Engineer: The target is a head-tail adaptor from Roseobacteraceae: MTAPRLNRKLVLERKTELPDGAGGRSEGWQEVGTLWGEMTPRAGREVQGEGGALTRSGVRIIVRAAPAGSLARPRVQDRFASGTRRFEILAVQEEGPAARYLICTAEERASA

The starting design is an antibody Fv: VH: EVQLVQSGAEVKKPGSSVKVSCKASGGTFKNYAFSWVRQAPGQGLEWMGGINLLFDTTNYAQKFQGRVTITADESTSTAYMELSSLRSEDTAVYYCARVRDSEDFGGADSWGQGTLVTVSS VL: NFMLTQPHSVSESPGKTVTISCTRSSGGEEELNVYWYQQRPGSAPTTVIYRDDKRASGVPDRFSGSIDSSSNSASLTISGLKTEDEADYYCQSVDLSEETVVFGGGTKLTVL

Predicted complex (target, then binder):
Amino acid sequence: MTAPRLNRKLVLERKTELPDGAGGRSEGWQEVGTLWGEMTPRAGREVQGEGGALTRSGVRIIVRAAPAGSLARPRVQDRFASGTRRFEILAVQEEGPAARYLICTAEERASA
Amino acid sequence: EVQLVQSGAEVKKPGSSVKVSCKASGGTFKNYAFSWVRQAPGQGLEWMGGINLLFDTTNYAQKFQGRVTITADESTSTAYMELSSLRSEDTAVYYCARVRDSEDFGGADSWGQGTLVTVSS
Amino acid sequence: NFMLTQPHSVSESPGKTVTISCTRSSGGEEELNVYWYQQRPGSAPTTVIYRDDKRASGVPDRFSGSIDSSSNSASLTISGLKTEDEADYYCQSVDLSEETVVFGGGTKLTVL
């Protein structure tokens, strides 16, 4: 793998459980940190239609690998935020010399 | 809350070296990056280089390549900057700064108090 | 290799609003990412704005930051000016192609 161009500013967010004020628990998103990443469309994949059927697109996101066990290391079900856009991480694999990078397979989620 | 405490002022002769320390308290030291920034009298801020302990990388501004060495000691939570072959134009206040949490390349969220290094004969 | 250009000085009366600009020269390939620092005479810098528009802890809400990607620029806006705001202000961004940090030249704010 050639060295990635880590030129996109991404915020890593993680689900957390929050009290909802009624004695229950709800899910929220906590900012973990900011990473520079390379974002590319998935090769050969058709973009799904818009207009109410699908608002997601597949992307490949490469970031520098934080050490295994670090809270700053992206995990499946984390998401990256870029402005108002959100990309749910579906898979994470190590890549590059001495596993210095992570390849995150992600899909964009619609804004609520 | 993090605090960055730097070593005291130094007076140096041309041709010598100086090593400035920056002790961090608060947070987990190895999760952060640290930058070194200097300011000559009456001048602006100039980035010299930085060390990212999370990603195990070190980067230097081209102007200082070959003269500056940035290191860290995790056991004492202390970052260091050593500048060699000092000249009179190296007279400046030297700041350490902690880069915002988990950023690969970013900006400071905390600054040390500064260390005056005076280079004179 | 890019530069960040700031005005040398700006001045305005107490109670008014001032805007300090920071323009990135051509040649930056990365998404614009700007921090703002305040430096009072004889003191170390302190961070006022991070990641374009987020106020650092303890910074009054009369300080705000913004970016304009179409003009490749950032702005620091200070409303309700107080005499204690008199300081030098620096913008900062990153140059990922050189793996370096870039500071603007600084702006001296005078409150008259």

How does it sit?

Analyst: Every structure and outcome here is computed, not measured. Binder residues carry H: or L: and are numbered sequentially along each chain; target residues have no prefix.

CDR-L1 lies along the target strand from Asn7 to Lys9, while L:Glu30, L:Asn33, L:Val94 and L:Leu96 surround Trp36. Salt bridges join L:Glu31 to Arg8, L:Asp52 to Lys9, L:Arg51 to the target's Glu31, and both H:Asp104 and L:Glu99 to Arg64. H:Leu54 and H:Phe55 cover Arg64 through Pro67.

Engineer: Would L:E31S be preferred over the start?

Analyst: No, the start is predicted to bind better. L:Glu31 pairs with Arg8 and hydrogen-bonds to the backbones of Asn7 and Lys9. With serine, the candidate has no reliable placement, perhaps for want of glutamate's reach and charge.

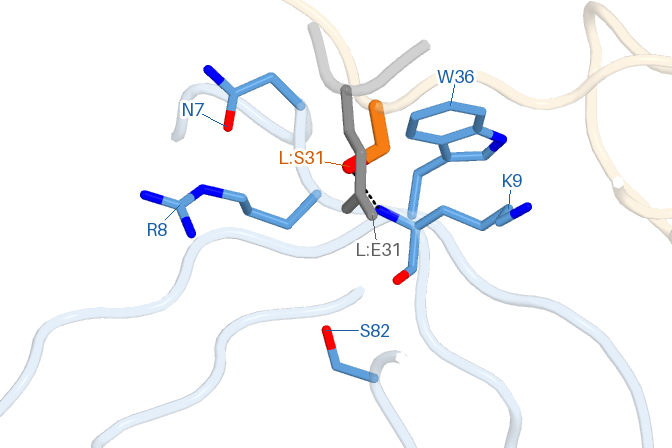
L:E31S near Asn7, Arg8 and Lys9, with the old side chain gray, the new orange and target residues blue. Throughout, dashed lines are the polar contacts of just the one model drawn; the text goes by what most predictions agree on, which may be fewer bonds.

Engineer: Consider L:E29I. Does it raise, lower or preserve binding?

Analyst: It lowers predicted binding. L:Glu29 only grazes Asn7, yet isoleucine leaves the binder's position uncertain. So faint a contact doesn't explain the loss.

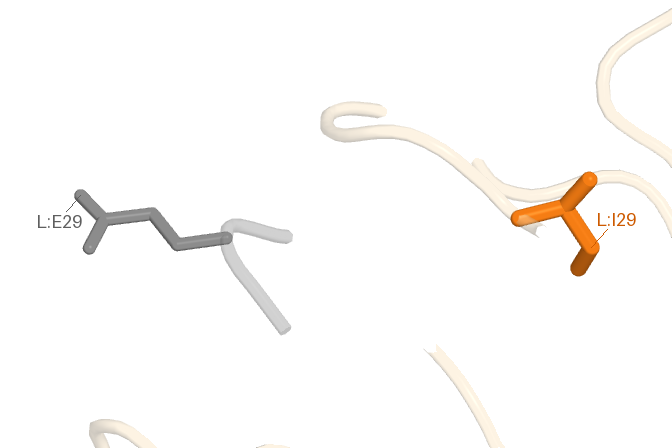
L:E29I laid onto the earlier pose, with no target residue close enough to draw.

Engineer: How does H:S102D compare with the working design?

Analyst: It is predicted to bind more weakly. In CDR-H3, H:Ser102 brushes Val32 through Leu35, and Ala72. Aspartate yields no convincing complex; a charge may be unwelcome on this largely nonpolar patch.

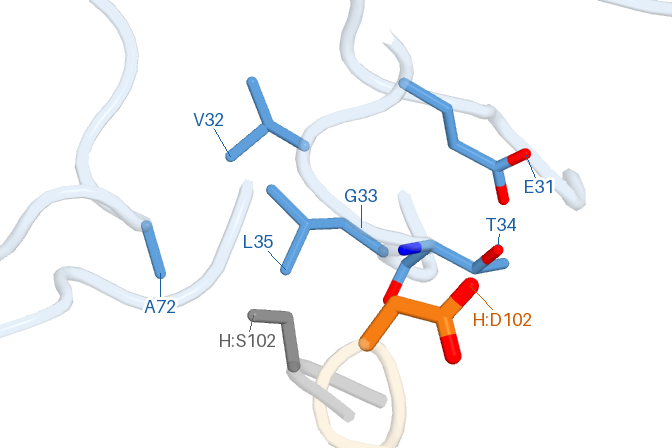
H:S102D laid onto the earlier pose, beside Val32 through Leu35 and Ala72.

Engineer: In which direction does H:S102G + L:E30D push binding?

Analyst: Downward, in the prediction, with no dependable pose. Glycine removes the lightly touching serine side chain, and aspartate shortens the residue resting on Asn7 and Trp36. Either a looser loop or a shorter reach could be responsible.

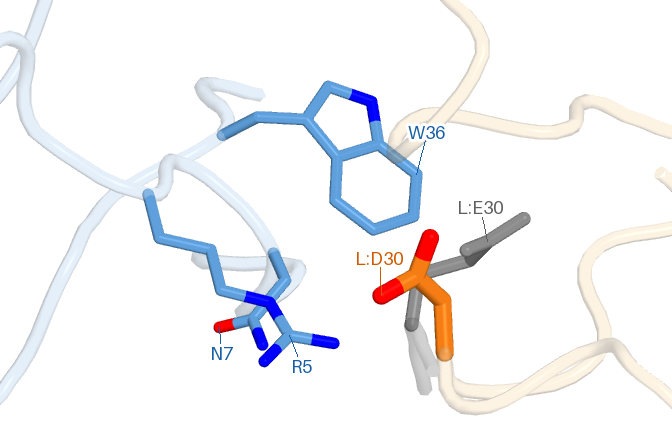
L:E30D with Arg5, Asn7 and Trp36.

Engineer: Suppose someone swaps in L:L32E. Is that an upgrade?

Analyst: No, a predicted downgrade. L:Leu32 hydrogen-bonds to Lys9 through its backbone, and the glutamate candidate cannot be placed with confidence. Glutamate offers the same backbone, so the cause is unclear.

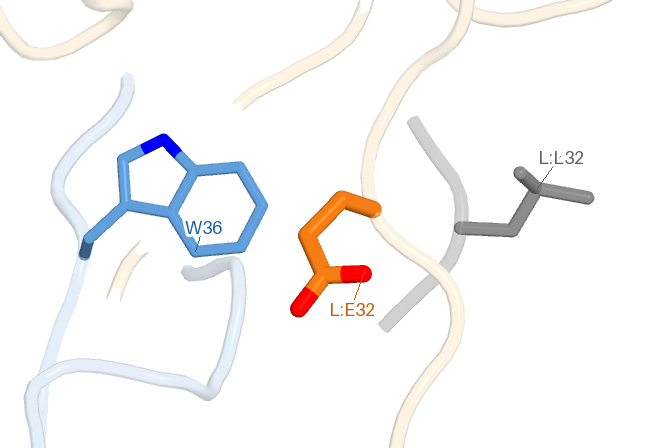
L:L32E with Trp36.

Engineer: True or false: with L:L96V, the binder no longer binds as well.

Analyst: False; it is predicted to bind far better and becomes the working design. In CDR-L3, leucine meets only Trp36, whereas valine meets Leu6 too. H:Asp104 also settles against Leu35. A side chain that branches close to the backbone may fit this hydrophobic spot better.

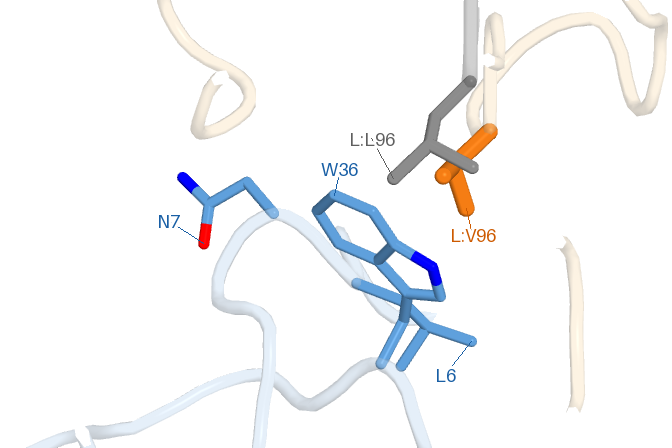
L:L96V with Leu6, Asn7 and Trp36.

Engineer: Would L:D52P be preferred over that design?

Analyst: No, the working design is predicted to bind better. Proline gives up the CDR-L2 salt bridge to Lys9 and makes no lasting contact. L:Tyr35 gains a hydrogen bond to Lys9, but contacts elsewhere with Asn7, Leu35 and Trp36 go. A neutral partner seems a poor replacement for the acid.

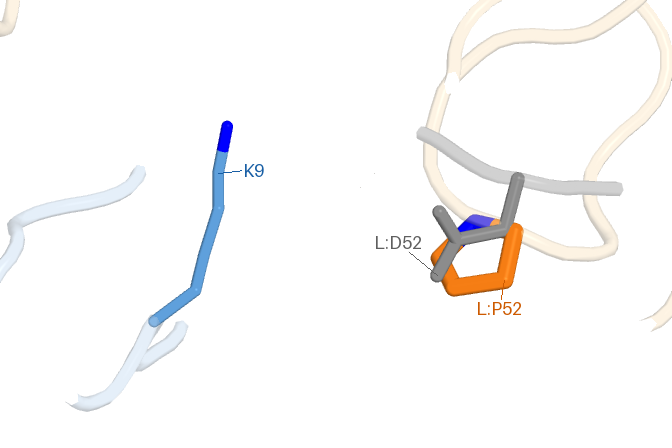
L:D52P with Lys9.

Engineer: Does L:E29D raise, lower or preserve binding?

Analyst: It raises predicted binding and is carried forward. In the working design, L:Glu29 now forms a salt bridge with Arg5. Aspartate keeps it and also rests against Asn7, hydrogen-bonding to it. The shorter acid apparently sits better, although L:Glu99 loses its bridge to Arg64.

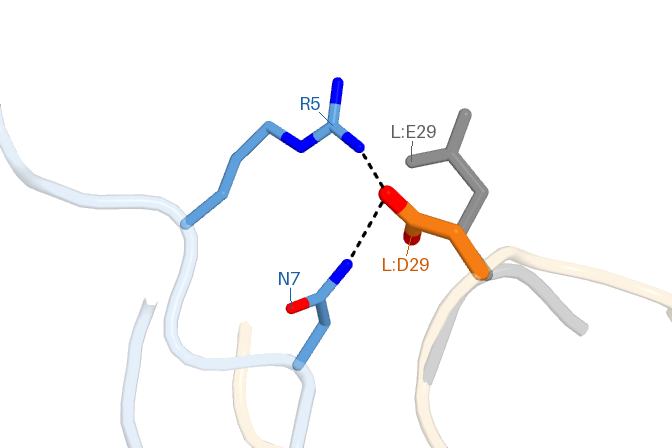
L:E29D with Arg5 and Asn7.

Engineer: Describe how L:E31Q binds compared with the working design.

Analyst: Far more weakly, as modelled. L:Glu31 holds Asn7 through Lys9 and touches Trp36; glutamine gives no trustworthy pose. It is nearly the same size but neutral, which, together with the serine result, points to the charge pairing with Arg8.

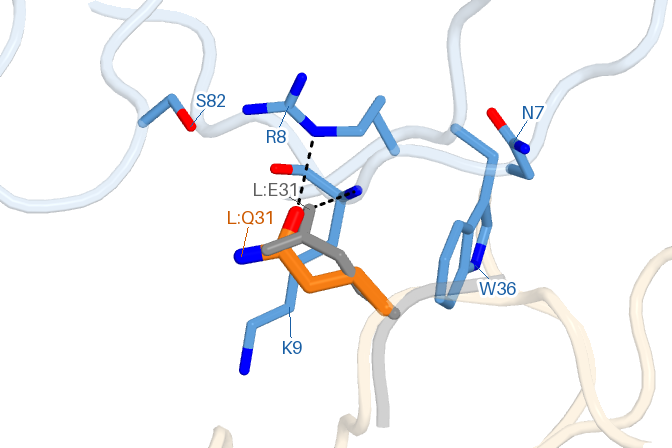
L:E31Q with Asn7, Arg8, Lys9 and Trp36.

Engineer: Which way does L:D29M + L:D52L push binding?

Analyst: Steeply downward, by prediction, leaving the placement unresolved. Hydrophobic residues replace the acids paired with Arg5 and Lys9, and the first acid also bonds to Asn7. Losing these polar partners probably hurts, though their shares can't be separated.

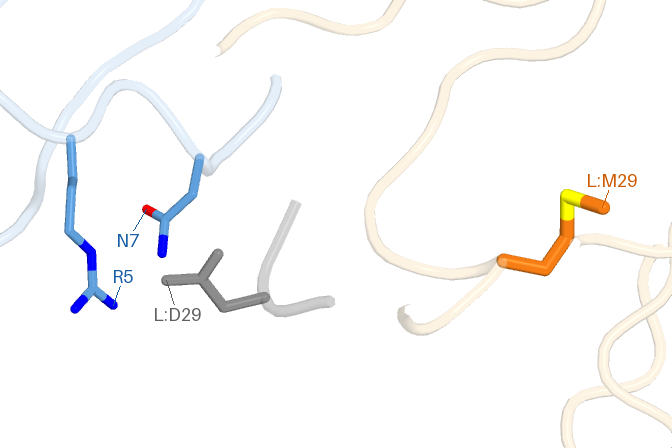
L:D29M laid onto the earlier pose, with Arg5 and Asn7.

Engineer: Would swapping in L:N33L + L:V96I be an upgrade?

Analyst: Yes, a predicted upgrade, and both join the working design. The partners stay the same: Lys9 and Trp36 for L:Leu33, Leu6 and Trp36 for L:Ile96. L:Glu99 regains Arg64, while H:Phe105 stops packing against Trp36 and Arg64, and L:Glu31 against Trp36. More nonpolar surface around the tryptophan may help, but neither substitution can take the credit alone.

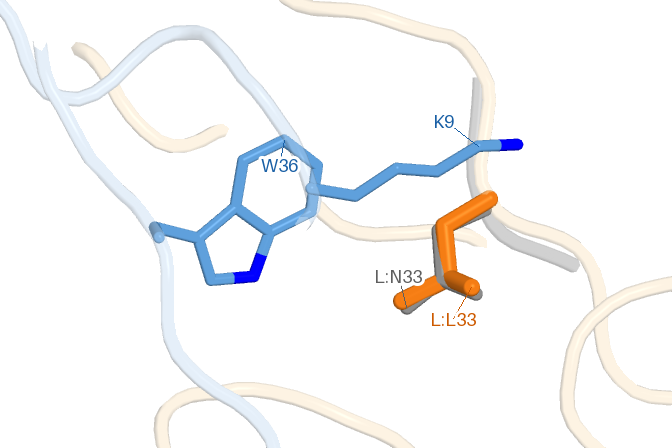
L:N33L with Lys9 and Trp36.

Engineer: True or false: with H:L54G + L:I96L, binding falls short of the working design.

Analyst: True, it is predicted to bind far less well. In CDR-H2, H:Leu54 leans on Pro67, while glycine merely skims Ala66 and Pro67. L:Leu96 keeps Trp36 but loses Leu6, and L:Asp29 lets go of Asn7. Thinner hydrophobic contact at either site could contribute.

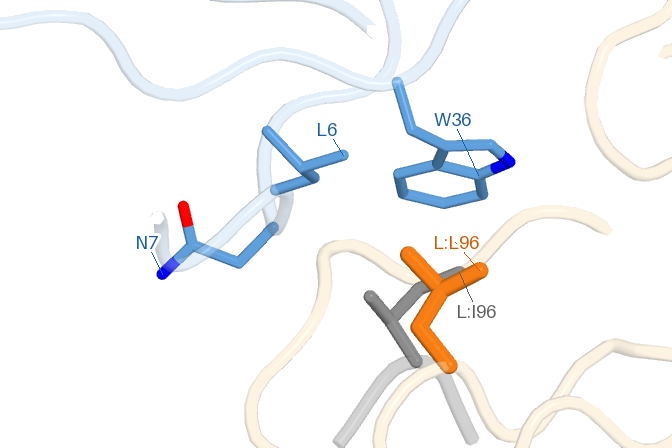
L:I96L with Leu6, Asn7 and Trp36.

Engineer: Would H:S102K + L:R51N be preferred?

Analyst: No, the working design is predicted to bind far better. H:Ser102 now has a backbone hydrogen bond with Thr34, which lysine trades for contact with Ala72. In CDR-L2, asparagine loses arginine's salt bridge to the target's Glu31 and scarcely reaches Thr34. Both changes plausibly loosen the hold on this strand.

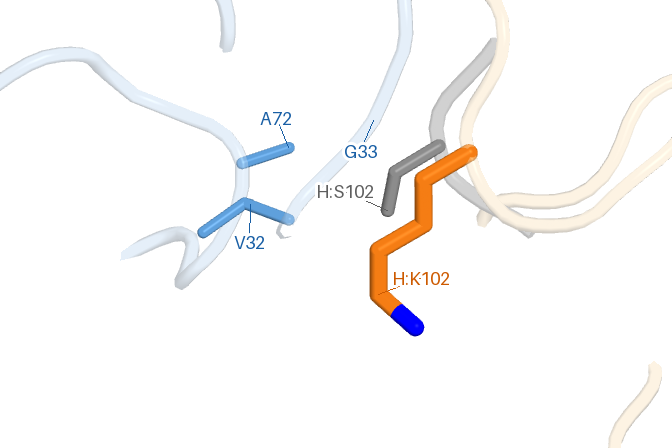
H:S102K with Val32, Gly33 and Ala72.

Engineer: Consider L:D52S + L:I96V. Is binding raised, lowered or preserved?

Analyst: Greatly lowered, in the prediction. Valine still touches Leu6 and Trp36, but serine drops the bridge to Lys9, and L:Glu31 and L:Leu32 lose some contacts along that strand. As with proline, the missing acid is a likely cause, though it isn't isolated here.

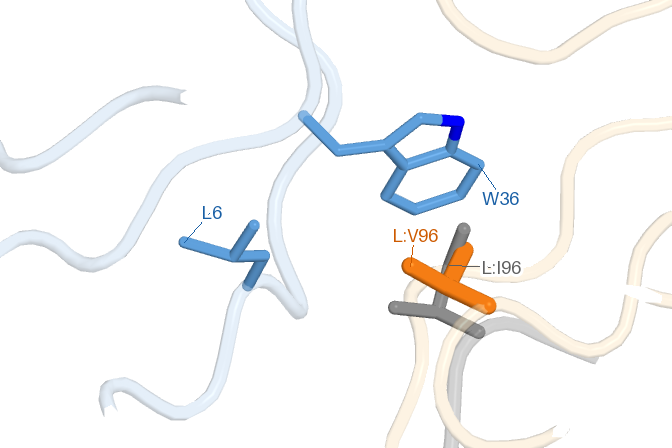
L:I96V with Leu6 and Trp36.

Engineer: How does H:S102H + H:E103L bind by comparison?

Analyst: About as well, as modelled, so the working design stays. Serine's backbone bond and glutamate's glancing contact with Thr34 give way to broader coverage: histidine spans Thr34 through Trp36, leucine spans Gly33 through Leu35 and Ala72, and both hydrogen-bond to Thr34. However, H:Asp104 loses its Thr34 bond and Arg64 bridge, so gains and losses may cancel.

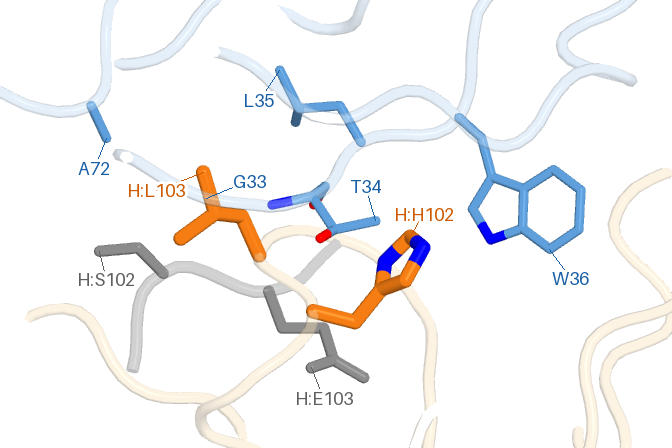
H:S102H + H:E103L near Gly33 through Trp36 and Ala72, with the old binder laid onto the new pose.

Engineer: In which direction does L:R51A push binding?

Analyst: Sharply downward, by prediction. Alanine loses the bridge to the target's Glu31 and most of the contact with Thr34. L:Lys54 picks up that glutamate, yet CDR-H3 loses backbone bonds to Thr34 and Trp36. Arginine may therefore help seat the neighbouring loop as well as supply charge.

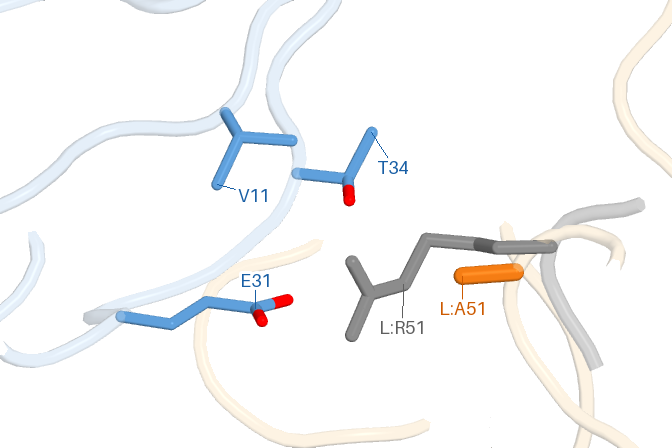
L:R51A with the target's Val11, Glu31 and Thr34.

Engineer: Which design comes out best overall?

Analyst: The one carrying L:E29D + L:N33L + L:L96I, confidently placed and predicted to bind far better than the start: VH: EVQLVQSGAEVKKPGSSVKVSCKASGGTFKNYAFSWVRQAPGQGLEWMGGINLLFDTTNYAQKFQGRVTITADESTSTAYMELSSLRSEDTAVYYCARVRDSEDFGGADSWGQGTLVTVSS VL: NFMLTQPHSVSESPGKTVTISCTRSSGGDEELLVYWYQQRPGSAPTTVIYRDDKRASGVPDRFSGSIDSSSNSASLTISGLKTEDEADYYCQSVDISEETVVFGGGTKLTVL

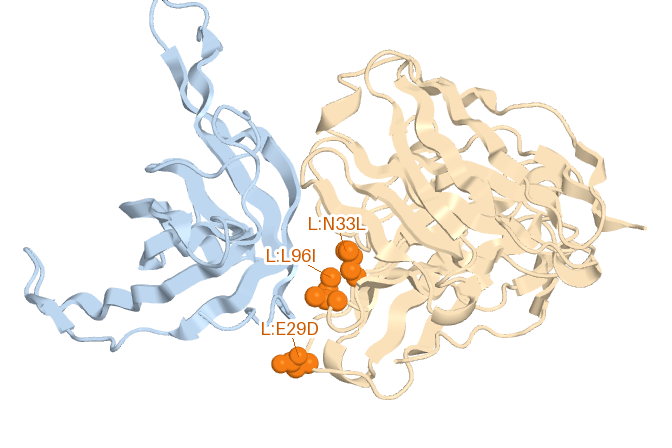
The final complex, target pale blue and binder pale orange, with side chains that differ from the start as orange spheres.

Engineer: What does this target want from a binder?

Analyst: The predictions favor acids facing the basic stretch from Arg5 to Lys9: a short L:Asp29 at Asn7, L:Glu31 at Arg8 and L:Asp52 at Lys9. L:Arg51 complements the target's Glu31.

Around Trp36 they favor hydrophobic side chains, particularly L:Val96 or L:Ile96, which also reach Leu6; L:Leu33 is supported only in combination with that isoleucine. On the heavy chain, the best design keeps H:Leu54 on Pro67, H:Asp104 paired with Arg64, and CDR-H3 backbone bonds to Thr34 and Trp36.

The predictions argue against neutralizing those light-chain charges, restoring L:Leu96, or putting acids in place of L:Leu32 or H:Ser102. Extra packing need not help when it displaces existing polar contacts.